# Fitting a nanobody to a carboxymuconolactone decarboxylase-like protein

A tyrosine on one of the target's helices offered a binder three things at once: an aromatic ring, a hydroxyl group and an accessible backbone. The target was a bacterial carboxymuconolactone decarboxylase-like domain-containing protein, and the binder was a nanobody (VHH). All structures and binding outcomes here came from computed predictions, not measurements.

Target sequence: MTSHYLLNNLSAVPLESASEAQALILNQAKKQVGFIPNMYSNMVNLPALLDTYLHGYGLFRESSDLTPAEQEVVFLAISKANNCHYCMAAHSTLAANYSGVAEDVLTAIRGGDVINDTKLAALYAMAVEVNDSRGRPDAASVRTFLQAGYTELHLLAIILAVSVKVLSNYSNHLFNTEVDDVFATYKIT

Starting nanobody: QVQLVESGGGLVQPGGSLRLSCAASGSIYDLLAMGWYRQAPGEQRESVASMVFLIGDRYADSVKGRFTISRDNAKNTVALQMNSLKPEDTAVYYCHAEVLENGKLVHYWGQGTQVTVSS

Residues were numbered sequentially along each chain, without an antibody numbering scheme. Of the nanobody's three binding loops, CDR2 lay against a hydrophobic patch formed by target Val33, Phe35, Leu94 and Phe183. CDR1 and CDR3 met target Val182, while CDR2 and CDR3 both reached the tyrosine, target Tyr98. Each candidate was made from, and compared with, the best design so far, called the parent.

## The Asp181 edge and the hydrophobic patch

The first candidate changed binder leucine 100 to phenylalanine in CDR3, where the leucine had rested on target Val182. Predicted binding improved, and this candidate became the parent. The ring kept that contact and also reached target Asp181, so its broader surface probably covered this edge of the site better.

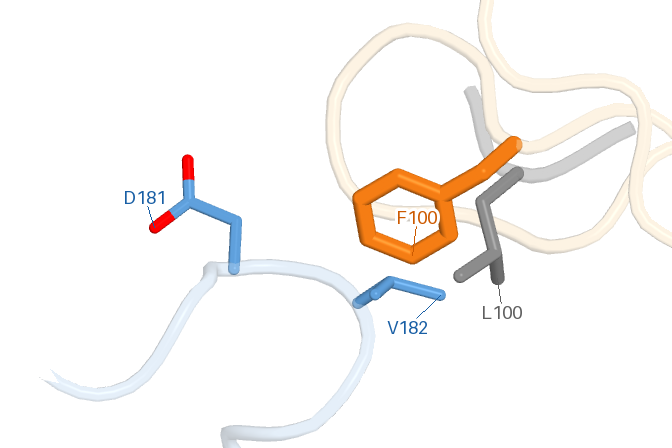
Leucine 100 to phenylalanine beside target Asp181 and Val182, with the old binder laid onto the new pose, the old side chain gray, the new one orange and target residues blue. Throughout, dashed lines are the polar contacts of just the one model drawn; some don't hold up in repeat predictions, and the text doesn't count them.

Next came binder phenylalanine 53 to lysine. This CDR2 ring had touched target Val33, Phe35, Leu94, Tyr98 and Phe183. Computed binding went down sharply, and the parent stayed. The candidate could not be placed reliably on the target, but a likely cause was the cost of burying a charge among nonpolar side chains.

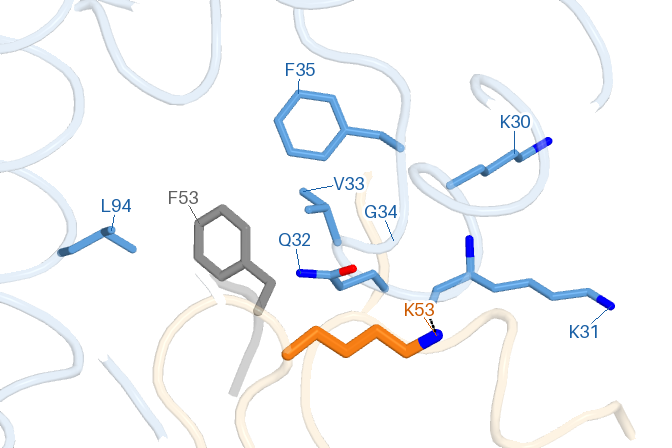
Phenylalanine 53 to lysine, with the target stretch from Lys30 to Phe35 and target Leu94.

In CDR1, binder aspartate 30 to lysine reversed the charge of a residue lying against target Phe35. The modelled interaction got stronger, and the mutation was kept. Lys30 still met Phe35, added target Val182 and formed a salt bridge with target Asp181. Binder Tyr29 also gained a hydrogen bond to Asp181, and binder Phe53 reached Val182. Giving the target's acid a positive neighbour probably explained the gain.

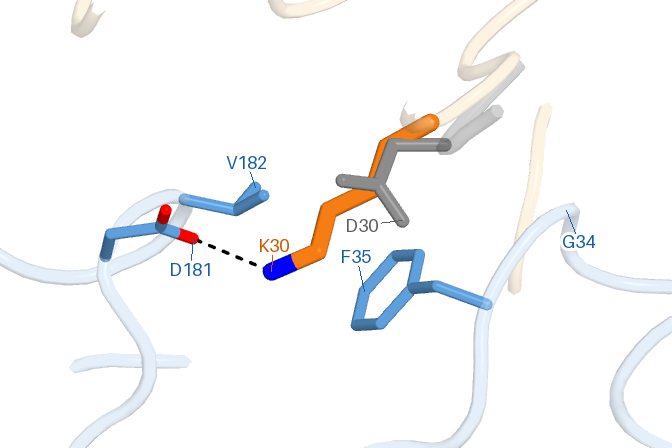
Aspartate 30 to lysine, with target Gly34, Phe35, Asp181 and Val182.

The following candidate combined binder lysine 30 to tyrosine with phenylalanine 100 to asparagine. Both old residues had contacted target Asp181 and Val182, and the lysine had also met Phe35. It scored far below the parent and was dropped. No dependable pose emerged. Losing the salt bridge, the CDR3 ring or both could have been responsible.

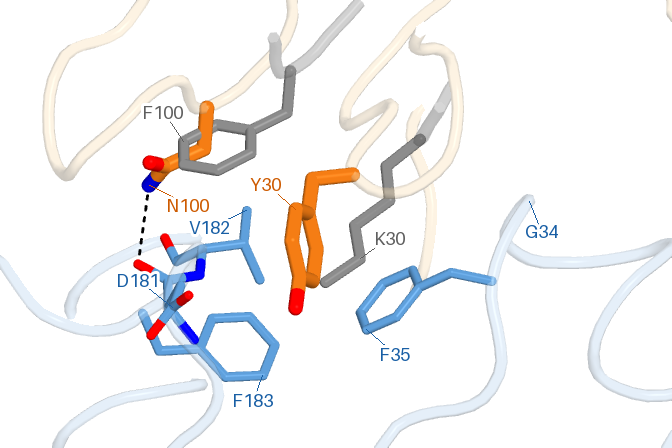
Lysine 30 to tyrosine and phenylalanine 100 to asparagine, near target Phe35, Asp181, Val182 and Phe183.

## CDR2 and the surroundings of target Tyr98

Two CDR2 mutations came together, valine 52 to isoleucine and glycine 56 to proline. The valine had leaned on target Tyr98, while the glycine had no consistent partner. Computed binding went up, and both were carried forward. Ile52 stayed on Tyr98 and Pro56 met target Arg61, although binder Lys30 left target Val182. The larger branched side chain may have fitted better, or proline may have stiffened the loop; neither was tested alone.

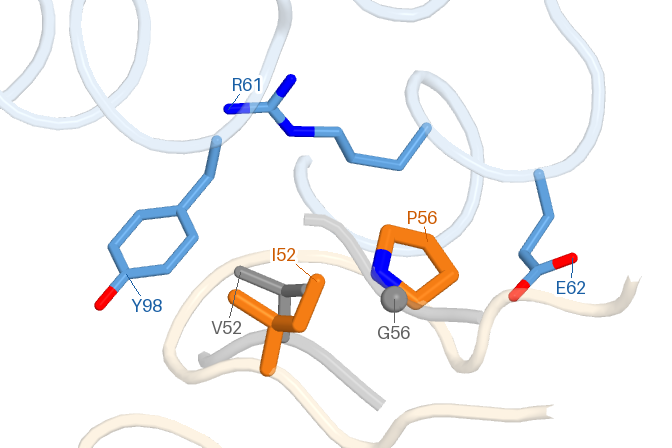
Valine 52 to isoleucine and glycine 56 to proline, with target Arg61, Glu62 and Tyr98.

Binder lysine 30 to methionine was then paired with glutamate 98 to phenylalanine in CDR3. The lysine had touched target Phe35 and paired with Asp181, and the glutamate had hydrogen-bonded to target Tyr98. Predicted binding was greatly reduced, so neither was kept. Met30 retained only Phe35, and binder Tyr29 lost its bond to Asp181. Phe98 lay against target Asn97 and Tyr98 without a hydrogen bond. Polar contacts had vanished in two places, and either loss could have mattered.

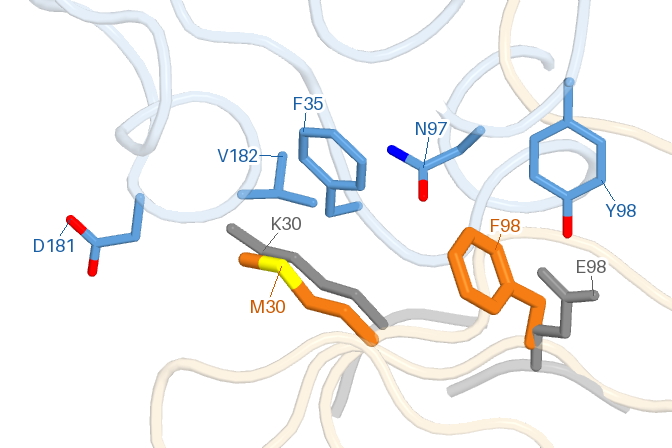
Lysine 30 to methionine and glutamate 98 to phenylalanine, with target Phe35, Asn97, Tyr98, Asp181 and Val182.

Binder phenylalanine 53 to proline replaced the ring that now spanned the target's hydrophobic patch, Tyr98 and Val182. The modelled interaction got much weaker, and the parent stood. Proline only grazed target Val33 and Leu94, and binder framework residue Arg71 lost its hydrogen bond to the backbone of target Lys31. Proline was probably too small to fill the space, and may also have strained the loop.

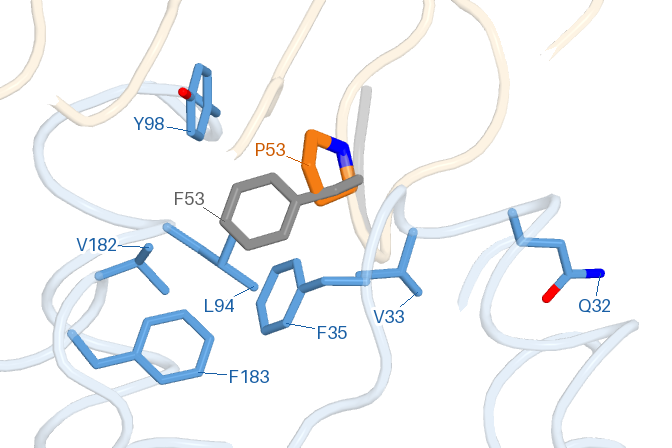
Phenylalanine 53 to proline, among target Val33, Phe35, Leu94, Tyr98, Val182 and Phe183.

## Where CDR3 and CDR1 met the target

Binder glutamate 98 to valine put a short, nonpolar branch in place of the hydrogen-bond partner of target Tyr98. This candidate was expected to be a weaker binder and was set aside. Valine scarcely reached the tyrosine. New contacts from binder Lys30 to target Val182 and from binder Leu105 to target Asn97 apparently did not repay the missing bond.

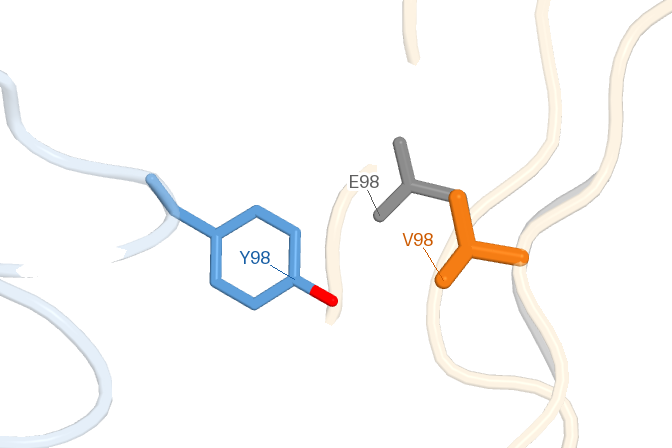
Glutamate 98 to valine, beside target Tyr98.

Binder phenylalanine 100 to tyrosine added a hydroxyl to the ring resting on target Asp181 and Val182. Computed binding went down, so phenylalanine remained. Tyrosine kept both contacts and even gained a hydrogen bond to the Asp181 backbone, so the contacts did not explain the result. One possibility was that stripping water from the hydroxyl cost more than the bond returned.

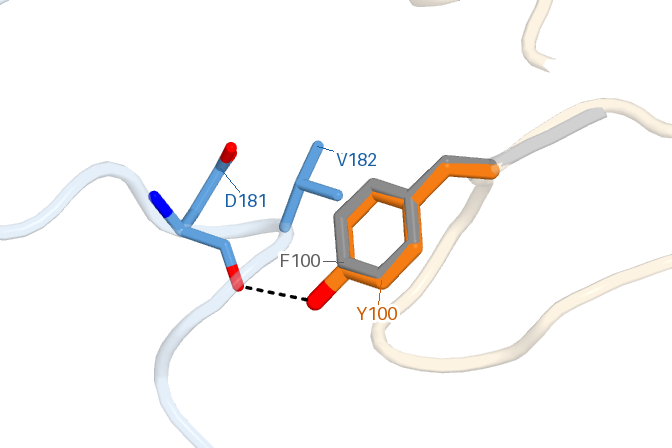
Phenylalanine 100 to tyrosine, with target Asp181 and Val182.

Binder glutamate 98 to phenylalanine was next tried alone, again replacing the acid bonded to target Tyr98. It scored far below the parent and was discarded. The ring met target Asn97 and Tyr98, while binder Phe53 lost target Val182 and binder Leu54 lost target Val33. The missing hydrogen bond and a disturbed CDR2 fit were plausible causes. This mutation was thus enough to produce a large drop without the earlier methionine.

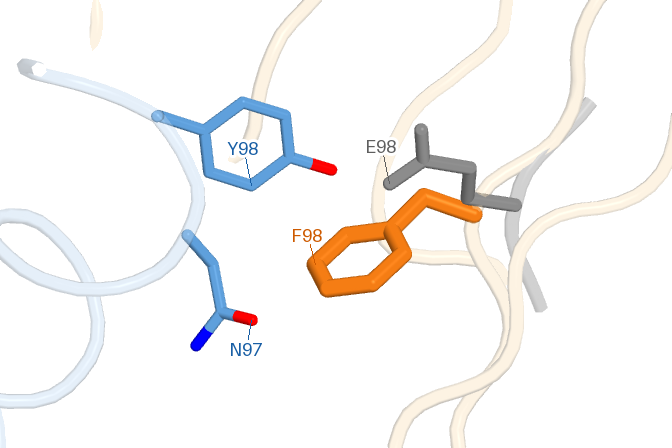
Glutamate 98 to phenylalanine, with target Asn97 and Tyr98.

Binder lysine 30 to asparagine shortened and neutralized the side chain that had touched target Phe35 and formed the Asp181 salt bridge. Predicted binding was much reduced, and lysine stayed. Asn30 touched only target Val182. Binder Tyr29 lost its bond to Asp181, and binder Leu32 and Phe53 lost Phe35 and Val182, respectively. The charge pair seemed to help hold the neighbouring residues in position.

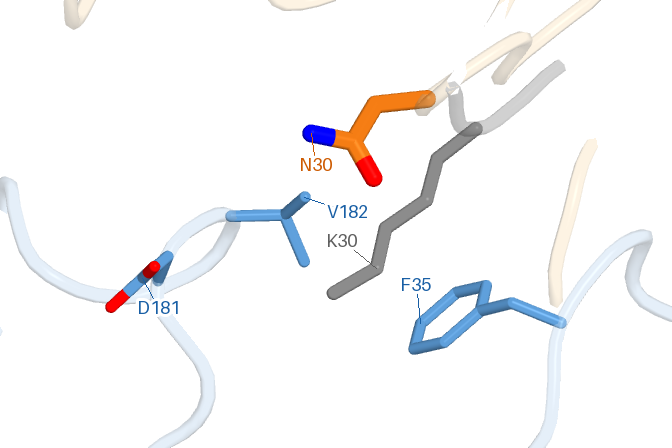
Lysine 30 to asparagine, with target Phe35, Asp181 and Val182.

## From the CDR2 tip to target Tyr98

Binder leucine 54 to methionine altered a residue that had lain on target Val33 and Leu94, with a backbone hydrogen bond to target Tyr57. Predicted binding was essentially unchanged, and the parent was retained. Methionine preserved those interactions and added packing against target Pro37, Tyr57 and Phe183. The cost of ordering a more flexible side chain may have offset its wider reach.

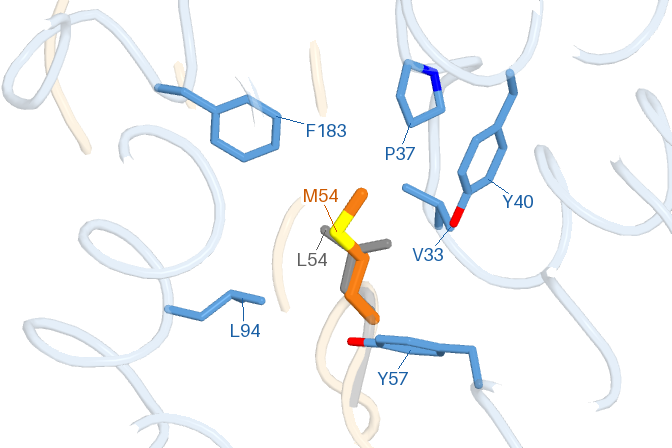
Leucine 54 to methionine, among target Val33, Pro37, Tyr40, Tyr57, Leu94 and Phe183.

Another candidate joined binder isoleucine 55 to glutamate with glutamate 98 to aspartate. The isoleucine had touched target Leu94, and Glu98 had bonded to target Tyr98. The modelled interaction got stronger, making this the new parent. Glu55 hydrogen-bonded to target Ser99, despite sitting near the like charge of target Glu72. Asp98 kept the bond to Tyr98 and also packed against it, as did binder Leu32 and Ala33, though Leu32 left target Phe35. The shorter acid may have let the tyrosine sit closer, but the gain could not be assigned to either mutation.

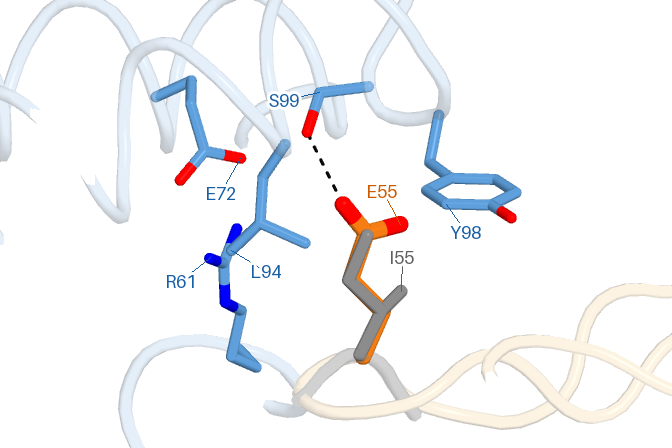
Isoleucine 55 to glutamate, with target Arg61, Glu72, Leu94, Tyr98 and Ser99.

Binder phenylalanine 53 to leucine substituted an aliphatic side chain for the ring linking the target's hydrophobic patch to Tyr98 and Val182. The candidate scored below the parent and was not kept. Leucine held target Val33, Phe35 and Phe183 but missed Leu94, Tyr98 and Val182. The penalty was milder than with lysine or proline, suggesting that both nonpolar character and size counted here.

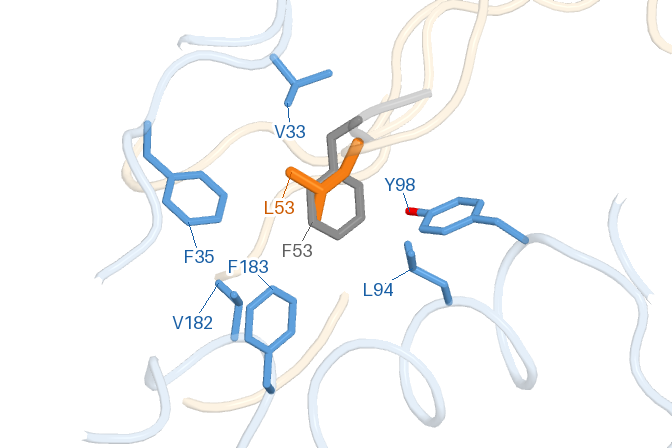
Phenylalanine 53 to leucine, among target Val33, Phe35, Leu94, Tyr98, Val182 and Phe183.

Binder isoleucine 52 to tyrosine and aspartate 98 to serine changed two residues that had pressed against target Tyr98, the aspartate also through a hydrogen bond. Computed binding went down steeply, and both were rejected. The pose was too uncertain to read contacts from. Tyrosine may have crowded the site, or serine may have been a poor substitute for the acid.

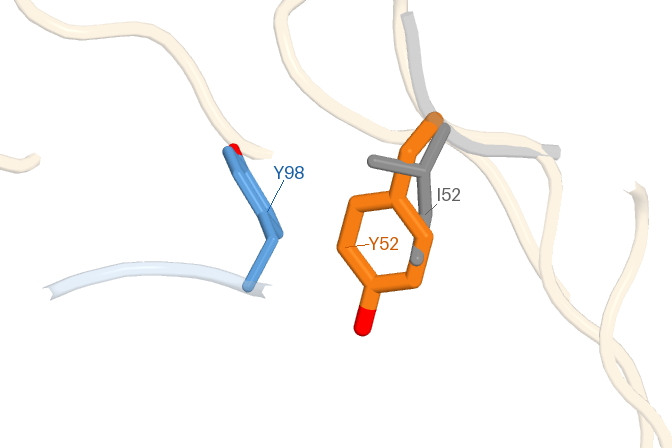
Isoleucine 52 to tyrosine beside target Tyr98, with the candidate laid onto the parent's pose.

Binder aspartate 98 to leucine exchanged the acid bonded to target Tyr98 for a nonpolar residue of similar shape. This candidate was expected to be a much weaker binder, and aspartate stayed. Leucine touched Tyr98 without a hydrogen bond, while binder Leu32 and Phe53 lost contact with that ring. A new salt bridge from binder Glu55 to target Arg61 apparently could not compensate. As with valine and phenylalanine, packing seemed unable to replace the acid.

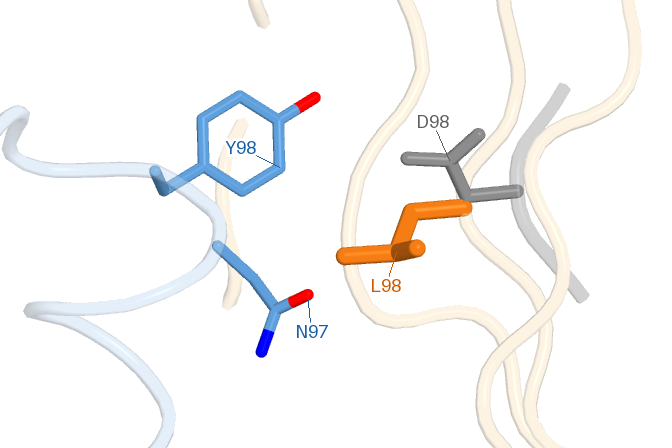
Aspartate 98 to leucine, with target Asn97 and Tyr98.

## The whole interface

The best design was the candidate that introduced Glu55 and Asp98, having inherited Lys30, Ile52, Pro56 and Phe100. Its predicted binding was greatly improved over the start, and its interface was modelled with confidence.

Final nanobody: QVQLVESGGGLVQPGGSLRLSCAASGSIYKLLAMGWYRQAPGEQRESVASMIFLEPDRYADSVKGRFTISRDNAKNTVALQMNSLKPEDTAVYYCHADVFENGKLVHYWGQGTQVTVSS

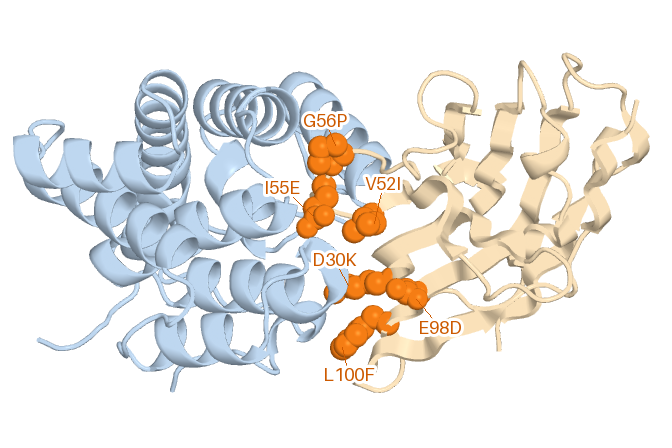
The final complex, with the target pale blue, the binder pale orange and side chains that differ from the start as orange spheres.

The predictions favored three main anchors on the binder: phenylalanine at 53 to span the target's hydrophobic patch, lysine at 30 to pair with target Asp181, and an acid at 98 to hydrogen-bond with target Tyr98. At binder position 100, they preferred phenylalanine to both leucine and tyrosine, while position 54 accepted leucine or methionine. Ile52 with Pro56, and Glu55 with Asp98, were favored only as tested, in pairs.

They disfavored a charged or smaller side chain at binder position 53, loss of the positive charge at 30, and nonpolar residues at 98, even when those changes brought new contacts elsewhere.